# Shaping a minibinder against a DUF669 protein

The target is a DUF669 domain-containing protein from Bacillaceae, and the sequence used here may be just one domain of it.

Target sequence: MNLKEAAAEILDQGFDPKKDAVGGDFEELPDGLYDMILTDVKWQGPNEKGTEWLSFEFEVLNEGYENRKYFGNIFFSNEKMMQLNLKRAMKSAAVLDVELDIDDFDDEEVLVEKIKEGVGNQCMVELKTNKKGTFQNWEAKEDEGFEVDDDGMPF

The site spans several strands, a stretch of helix and the loops around them. It mixes the aromatic rings of Trp53, Phe75 and Phe135 with Met81, Leu84 and polar residues such as Asn78, Arg88 and Gln136.

The binder has 89 residues and begins without a reliable modeled position on the target.

Starting binder: SLSFSPYGIQASASIDDDAIQLEMVNNKIDWVFGEATEEDGQWHLHITDSDGNELSAILENVEDREEVVDKAEDIMLAFMKKLLREERR

Folding the sequences together gives this model.
Amino acid sequence: MNLKEAAAEILDQGFDPKKDAVGGDFEELPDGLYDMILTDVKWQGPNEKGTEWLSFEFEVLNEGYENRKYFGNIFFSNEKMMQLNLKRAMKSAAVLDVELDIDDFDDEEVLVEKIKEGVGNQCMVELKTNKKGTFQNWEAKEDEGFEVDDDGMPF
Amino acid sequence: SLSFSPYGIQASASIDDDAIQLEMVNNKIDWVFGEATEEDGQWHLHITDSDGNELSAILENVEDREEVVDKAEDIMLAFMKKLLREERR
């Protein structure tokens, strides 16, 4: 299929380049609290700029979003933010029943193999967008089954 | 993986008594870091990136730390967009 034929097919499907998302039939996940299961963990990079990141691959379990993949990334290249990003990694792993030691961060391969012990475990992931709607961030949370704010919360 | 925000950027902020620190990252560039400090009743933002580029700005008309973060993010996002355009997206 050449480029012209491929472009015509997209437009025949009703794609509106001013309004439609590029990434397929599903819009981005809206803000909220999701049930997710960890399916994989990878160390990514370095890319051409030297960026490296830890990637938690989740599968969404909520009705309406079943089998949707979500990638929770944590970046370690910026030494000035190292404490924050280490805390995020340790909390995310702990929520998935993996207790990280600071020594697990000395070697990317050791870190990934340790976090993979949590594959198959479930957690909640909260998605929050900043005030301007520019950035959606993620946070793994414990799935303890007690949330005072579930049915009565305004969205 | 690719973020689906309009620019594929992930952002974080750490706000405490001693520092307001911000980070923006993209899988095609390394990082952009911002540090906001208060001097003589004015908030100053200092932005650096992984290539050593810098930008300093005064954050005007800020009344609290939430506004500092909000305006810092605007400036950092503009800085980050310039970097992304230079990476030939």
């Amino acid at each position: 299929m050449n480029l012209k034929e491929a472009a015509a097919e997209i437009l025949d499907q009703g794609f509106d380049p001013k309004k439609d998302a590029v990434g397929g039939d599903f819009e981005e996940l809206p803000d909220g609290l999701y049930d997710m299961i960890l399916t994989d963990v990878k160390w990514q990079g370095p890319n051409e700029k030297g960026t490296e990141w830890l990637s938690f691959e989740f599968e969404v379990l909520n009705e309406g979003y079943e089998n949707r993949k979500y990638f929770g990334n944590i970046f370690f290249s910026n030494e000035k933010m190292m404490q924050l990003n280490l805390k995020r990694a340790m909390k995310s792993a702990a929520v998935l029943d993996v207790e990280l030691d600071i020594d697990d961060f000395d070697d990317e391969e050791v870190l990934v193999e340790k976090i993979k012990e949590g594959v198959g475990n479930q957690c909640m992931v909260e998605l929050k967008t900043n005030k301007k709607g520019t950035f959606q961030n993620w946070e793994a949370k414990e799935d303890e089954g007690f949330e005072v704010d579930d049915d009565g919360m305004p969205f | 993986s690719l973020s689906f925000s309009p620019y594929g950027i992930q952002a974080s902020a750490s706000i405490d008594d001693d520092a307001i620190q911000l980070e923006m990252v993209n899988n095609k560039i390394d990082w952009v870091f911002g540090e906001a400090t208060e001097e003589d009743g004015q908030w100053h933002l200092h932005i650096t990136d992984s290539d050593g580029n810098e930008l300093s700005a005064i954050l005007e008309n800020v009344e609290d730390r939430e506004e500092v973060v909000d305006k810092a993010e605007d400036i950092m996002l503009a800085f980050m967009k310039k970097l992304l355009r230079e990476e030939r997206r």

All structures here are computed, and every change in binding reflects a model's assessment of the interface, not a measurement. Each step makes substitutions in the best binder so far, the current lead, and is compared with it.

## The first strand

When p.Ala11Met + p.Ser12Leu is introduced, the predicted complex is tighter, and the binder settles into a defined position. In its first strand, Met11 lies against target Phe135 and makes a backbone hydrogen bond to target Asn137, while Leu12 rests on target Leu84 and Arg88. The larger, greasier side chains plausibly cover surface that alanine and serine cannot reach, though their contributions can't be separated. This becomes the current lead.

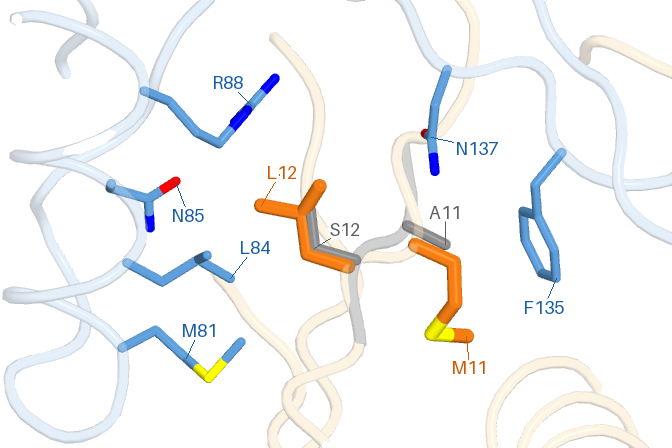
The substitutions p.Ala11Met + p.Ser12Leu near target Leu84, Arg88, Phe135 and Asn137, with old side chains gray, new ones orange and target residues blue. Throughout, dashed lines are the polar contacts of just the one model drawn; some don't hold up in repeat predictions, and the text doesn't count them.

Incorporating p.Ile9Ser is predicted to leave affinity about the same. Serine touches target Phe135 as isoleucine does, suggesting that this first-strand position needs little bulk. The binder shifts, gaining a salt bridge from its Asp70 to target Lys132 but losing contact between its Asn27 and target Trp53. Ile9 stays.

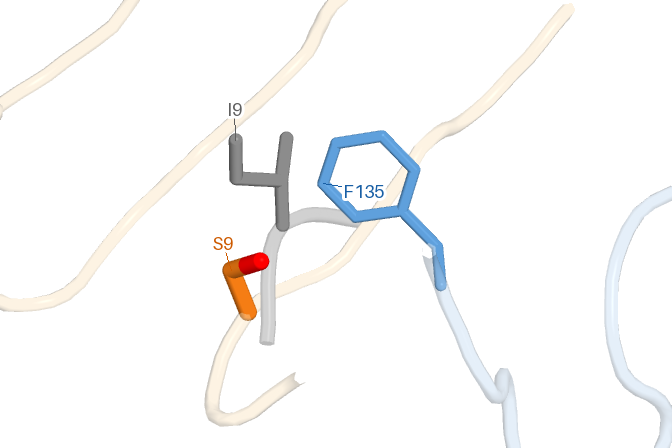
The substitution p.Ile9Ser beside target Phe135.

## The third strand and the outskirts

When p.Trp31Tyr is modeled, the complex is greatly stabilized. Tryptophan at this third-strand position contacts target Ser77 and Asn78, and tyrosine keeps both while adding Phe75. The binder also repositions: its Ile29 meets target Thr51 and Trp53, and its Ile9 pairs backbone to backbone with target Gln136, although Gln10 gives up hydrogen bonds. The smaller ring may let the whole face seat better. Tyr31 joins the current lead.

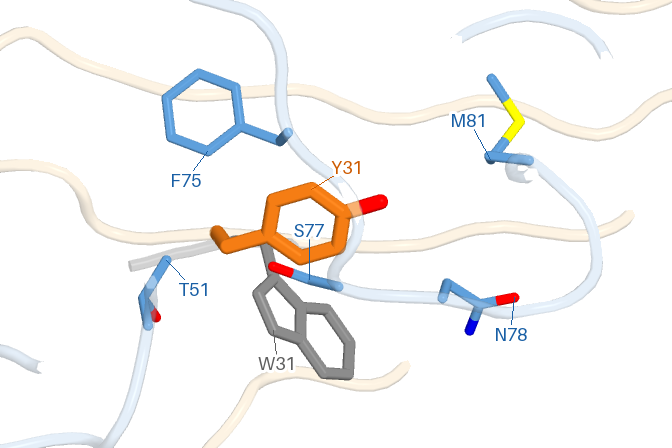
The substitution p.Trp31Tyr near target Phe75, Ser77 and Asn78, with the old binder laid onto the new pose.

Following p.Ile9Pro + p.Tyr31Ile, the binder is expected to hold the target about as tightly as the current lead. Pro9 preserves the contact with target Phe135 and the backbone bond to Gln136. Ile31 keeps target Phe75 but lets go of Ser77 and Asn78. New contacts in the shifted pose, including binder Pro6 against target Phe71, may compensate. Neither substitution is kept.

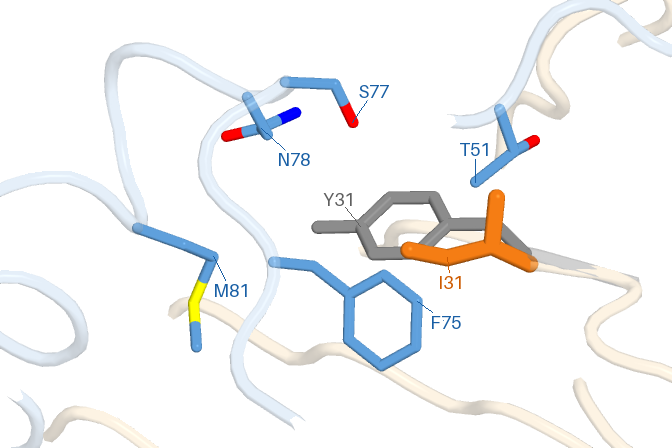
The substitution p.Tyr31Ile near target Phe75, Ser77 and Asn78.

Given p.Ser1Asn, predicted binding stays level. Neither polar residue makes a lasting target contact from the binder's N-terminus, so Ser1 remains.

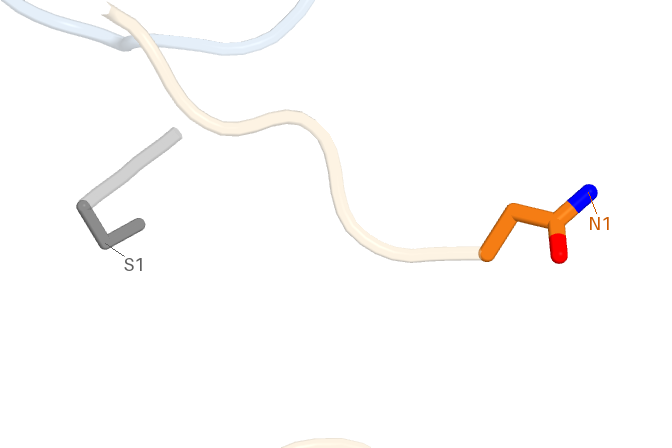
The substitution p.Ser1Asn, with the old binder laid onto the new pose and no target residue close enough to draw.

When p.Tyr7Arg + p.Arg88Leu is introduced, the modeled complex is about as tight as before. Binder Tyr7, in a loop, only grazes target Glu28, whereas arginine lies along Glu28 and Gln136 and hydrogen-bonds to the Leu29 backbone. In the binder's helix, replacing Arg88 gives up a hydrogen bond to the backbone of target Leu11 and contact with target Asp16. Gain and loss may cancel, or both may matter little. The pair is set aside.

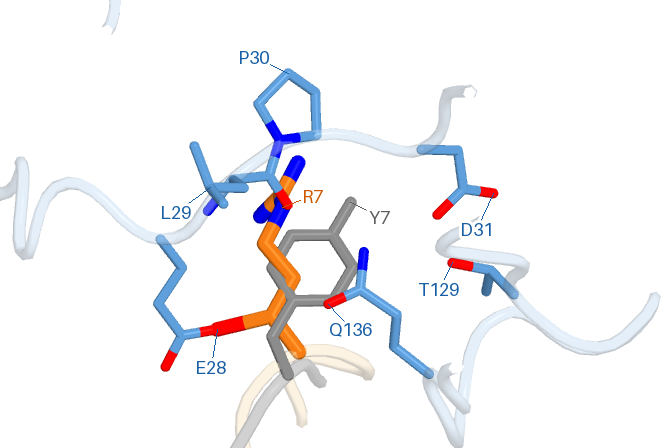
The substitution p.Tyr7Arg near target Glu28, Leu29 and Gln136.

## Within the binder's sheet

Incorporating p.Tyr31Pro is predicted to reduce affinity. Of tyrosine's target partners, Phe75, Ser77 and Asn78, proline retains only Phe75. Isoleucine did the same without a net penalty, albeit alongside another substitution, so the backbone may be the issue: proline lacks an amide hydrogen and fits poorly within strands. Consistent with that, nearby binder Ile29 loses its hold on target Thr51, Trp53 and Phe75. Tyr31 is retained.

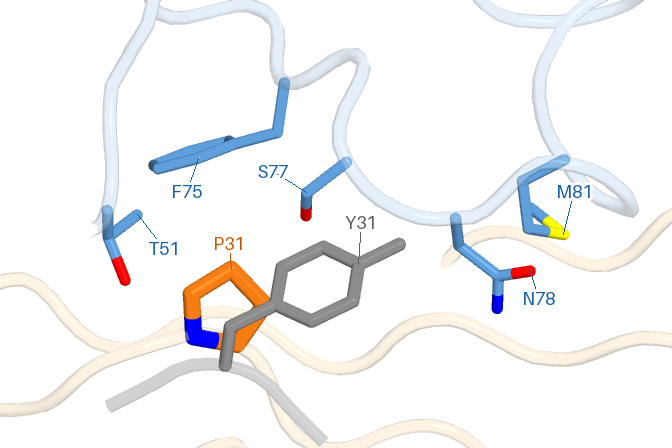
The substitution p.Tyr31Pro near target Thr51, Phe75, Ser77 and Asn78.

When p.Leu22Asn is modeled, the complex is severely destabilized, and the binder no longer has a dependable position. Leu22, in the second strand, merely brushes target Met81, too little to explain the result. Perhaps it supports the binder's own hydrophobic core, where a polar amide would be costly. Leu22 stays.

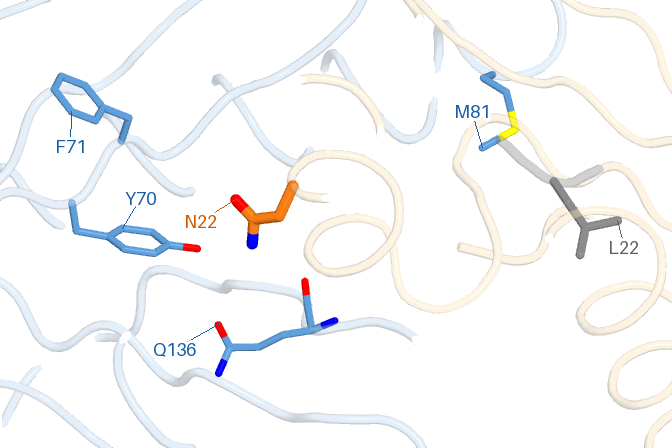
The substitution p.Leu22Asn near target Met81, with the variant laid onto the earlier design's pose.

## Loops and helix around the sheet

Following p.Pro6Leu + p.Ile9Ala, predicted binding is about as tight as the current lead's. In the binder's N-terminal loop, Pro6 touches target Gly133, while the longer leucine reaches Glu28, Thr134 and Gln136. Ala9 loses the backbone bond to target Gln136 and most contact with Phe135, but binder Tyr7 and Gly8 now pair with the backbone of target Thr134. This looks like an even trade, and it is not adopted.

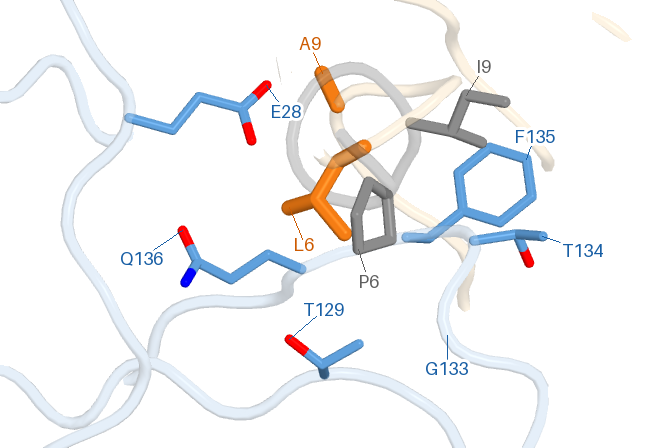
The substitutions p.Pro6Leu + p.Ile9Ala near target Glu28, Thr134, Phe135 and Gln136.

Given p.Pro6Leu + p.Lys28Asp, predicted binding drops. Leu6 exchanges target Gly133 for Thr134. Binder Lys28, in the loop before the third strand, has a salt bridge to target Asp20 and a hydrogen bond to the Gly14 backbone; aspartate loses both and only skims target Asn47. Since Leu6 was tolerated in the previous pair, the charge reversal is the likelier cause, though it is not tested alone. Both are discarded.

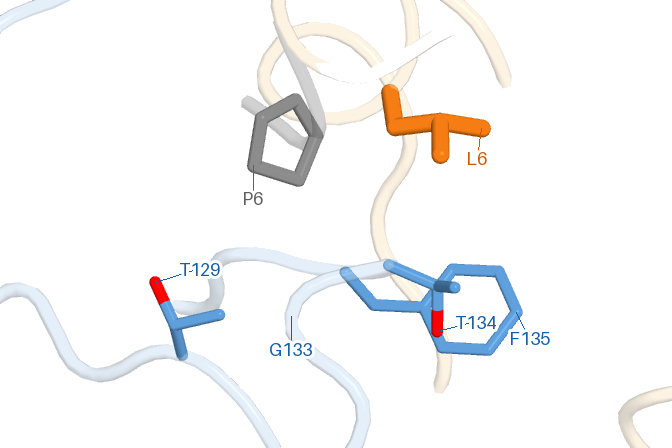
The substitution p.Pro6Leu near target Gly133 and Thr134.

When p.Glu87Leu is introduced, the predicted complex is about as stable. Near the end of the binder's helix, glutamate forms a salt bridge with target Lys49, whereas leucine finds no steady partner. That bridge seems dispensable, although the binder also trades Ile9's backbone bond to target Gln136 for bonds from Tyr7 and Gly8 to target Thr134. Glu87 remains.

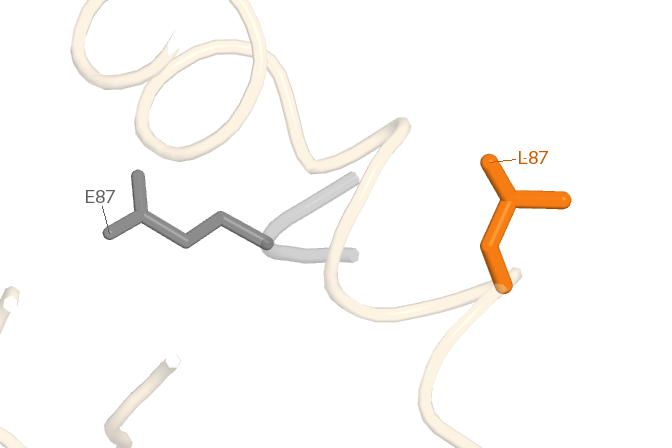
The substitution p.Glu87Leu, with the old binder laid onto the new pose and no target residue close enough to draw.

Incorporating p.Ile9Asp + p.Leu84Thr is not expected to alter affinity much. Asp9 leaves target Phe135 and Gln136 to hydrogen-bond with Asn73, and the threonine in the binder's helix loses leucine's contact with target Gly14. As the pose shifts, binder Gln10 picks up target Asn73, Phe75 and Arg88, perhaps offsetting the losses. The current lead is unchanged.

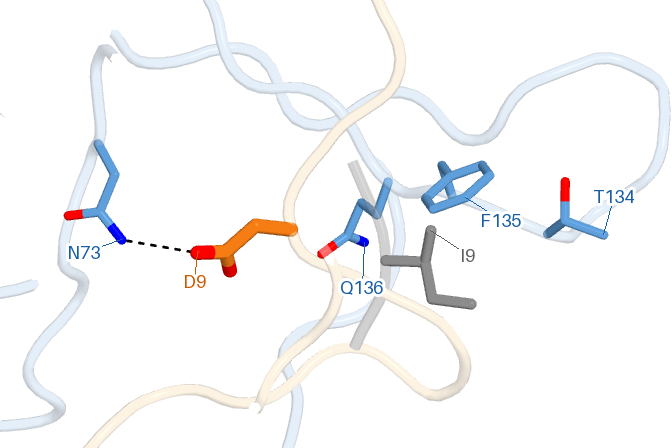
The substitution p.Ile9Asp near target Asn73, Phe135 and Gln136.

## Facing the target's Phe75 and Asn78

When p.Ile29Gly + p.Phe33Asn is modeled, the complex is stabilized. Both positions are in the binder's third strand. Ile29 packs against target Thr51, Trp53 and Phe75, while glycine instead makes a backbone hydrogen bond to Thr51. Phe33 spans target Asn78, Lys80 and Met81, while asparagine concentrates on Asn78, adding a hydrogen bond suited to that polar partner.

Shedding bulk may permit a better fit, though neither substitution can take the credit alone. The binder moves, its Gln10 bonding to target Arg88 and Trp138 and its Gln21 meeting target Met81, while Tyr31 releases target Phe75 and Asn78. The pair enters the current lead.

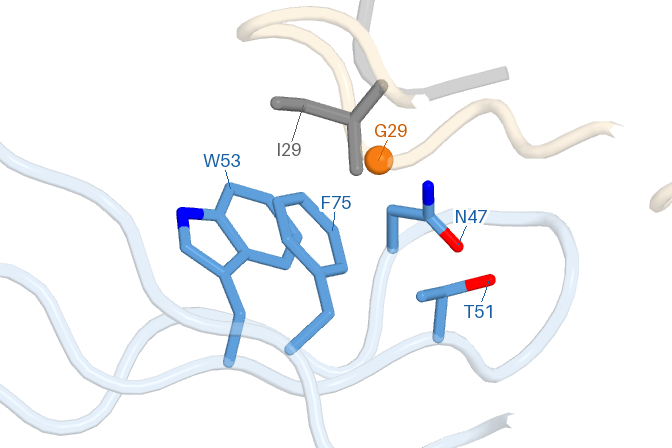
The substitution p.Ile29Gly near target Thr51, Trp53 and Phe75.

Following p.Tyr7His, the binder is predicted to bind about as tightly. Tyrosine now rests on target Glu28 and Gln136. Histidine keeps the Glu28 contact and hydrogen-bonds to Gln136 and the Leu29 backbone. As with arginine, the extra polar bonds bring no clear benefit, possibly because they only replace bonds to water. Tyr7 stays.

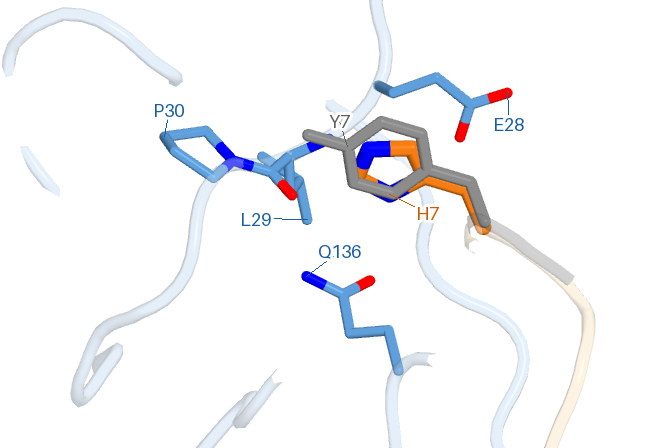
The substitution p.Tyr7His near target Glu28, Leu29 and Gln136.

Given p.Glu23Met + p.Leu77Ala, predicted binding rises. In the second strand, Glu23 touches target Met81 and hydrogen-bonds to Asn85. Methionine gives up that bond but nestles against target Phe75, Asn78 and Met81, a largely hydrophobic patch that should suit it better than a carboxylate. In the binder's helix, Ala77 contacts target Thr134 just as leucine does, and its smaller size may make room for binder Phe4, which now reaches Thr134 too. Binder Leu22 also gains a backbone bond to target Asn78. Either substitution could be responsible, and both are carried forward.

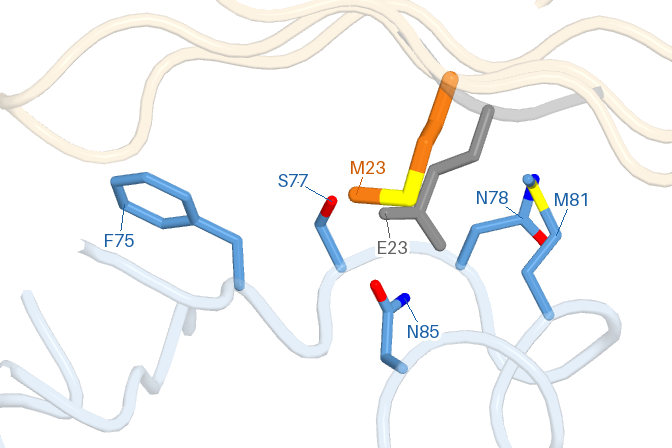
The substitution p.Glu23Met near target Phe75, Asn78, Met81 and Asn85.

## The margins of the binding face

When p.Asn26Val + p.Glu35Gln is introduced, the predicted complex is far weaker, with no trustworthy binder position. Asn26, in the second strand, has only a glancing contact with target Phe75, while Glu35, in the third, forms a salt bridge with target Lys80. Neutral glutamine cannot supply that charge pairing, and branched valine may disturb the neighboring turn. The cause is unresolved, and neither is kept.

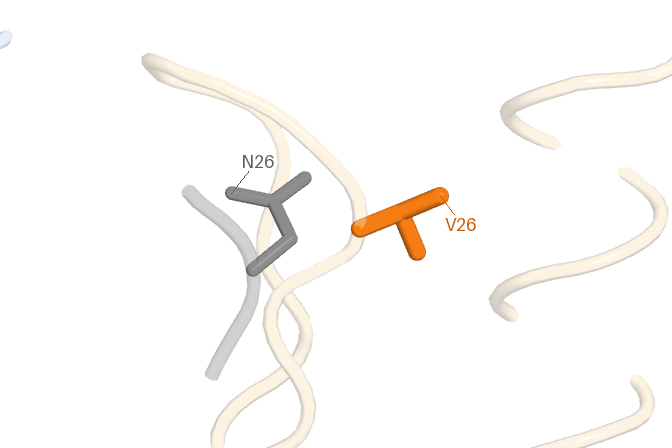
The substitution p.Asn26Val, with no target residue close enough to draw.

Incorporating p.Phe4Val + p.Arg88Lys is predicted to leave affinity essentially unchanged. Valine in the N-terminal loop loses phenylalanine's contact with target Thr134, and neither arginine nor lysine at binder position 88 steadily engages the target in this pose. Both positions appear peripheral, and the current lead stands.

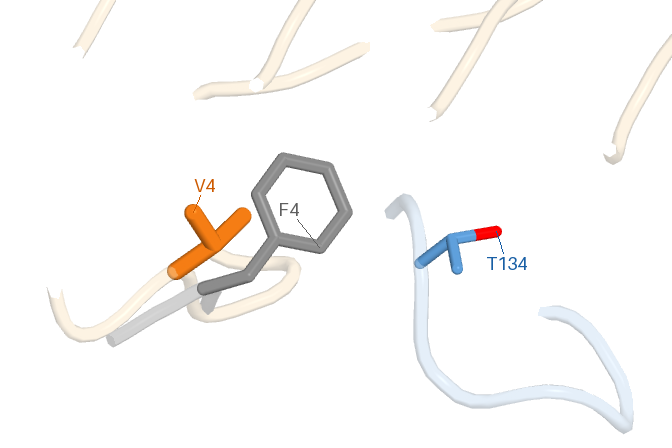
The substitution p.Phe4Val beside target Thr134.

When p.Gly29Phe + p.Asp30Glu is modeled, the complex is strongly destabilized. Locally the third strand looks well served: Phe29 keeps the backbone bond to target Thr51, adds one to Asn47 and packs against Trp53 and Phe75, while Glu30 preserves the salt bridge to target Lys49. But the binder shifts, pulling its Pro6 off target Thr129, Gly133 and Thr134. The added bulk may pry the interface out of alignment, though the blame can't be divided. The pair is rejected.

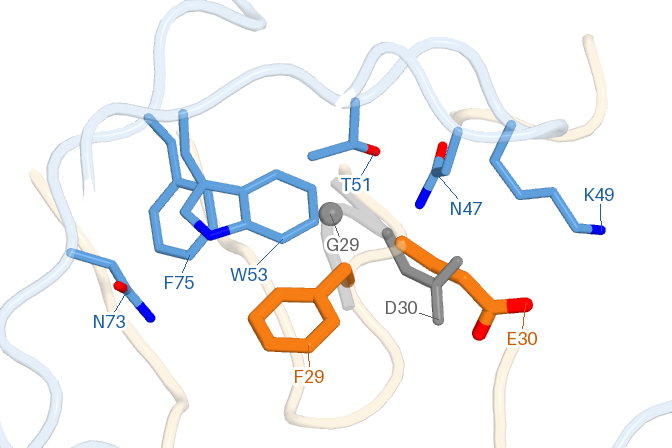
The substitutions p.Gly29Phe + p.Asp30Glu near target Asn47, Lys49, Thr51, Trp53 and Phe75.

## The whole interface

The best design overall carries p.Ala11Met + p.Ser12Leu + p.Glu23Met + p.Ile29Gly + p.Trp31Tyr + p.Phe33Asn + p.Leu77Ala. It is predicted to bind far better than the starting design, with a confidently modeled interface.

Final binder: SLSFSPYGIQMLASIDDDAIQLMMVNNKGDYVNGEATEEDGQWHLHITDSDGNELSAILENVEDREEVVDKAEDIMAAFMKKLLREERR

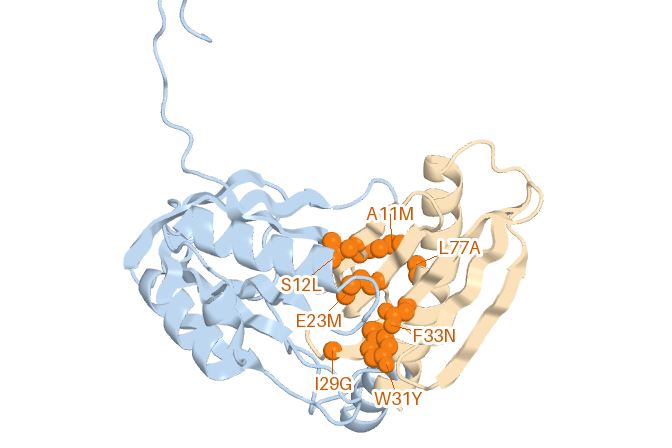
The whole final complex, with the target pale blue, the binder pale orange and the side chains that differ from the start shown as orange spheres.

The predictions favor hydrophobic side chains on the binder's first two strands: Met11 against target Phe135, Leu12 against target Leu84 and Arg88, and Met23 across target Phe75, Asn78 and Met81. On the third strand they favor less bulk, with Gly29 bonding through its backbone to target Thr51, Tyr31 beside target Ser77 and a polar Asn33 facing target Asn78. Of these choices, only Tyr31 is supported by a substitution made alone.

Around that center, binder Pro6 and Ile9 pair with the backbone of target Gln136, and a small Ala77 suffices against target Thr134. Acidic binder residues meet the target's lysines: Asp30 and Asp51 at Lys49, Glu35 at Lys80, and Asp70 and Asp74 at Lys132. Binder positions 1, 4, 7, 9, 84, 87 and 88 appear tolerant of the changes tried.

The models argue against asparagine in place of binder Leu22 and proline at 31. On the evidence of paired substitutions, they also discourage aspartate at 28, phenylalanine at 29 with glutamate at 30, and replacing Asn26 and Glu35 together. Extra local contacts are not enough: the predictions favor side chains that let the whole binding face sit against the target at once.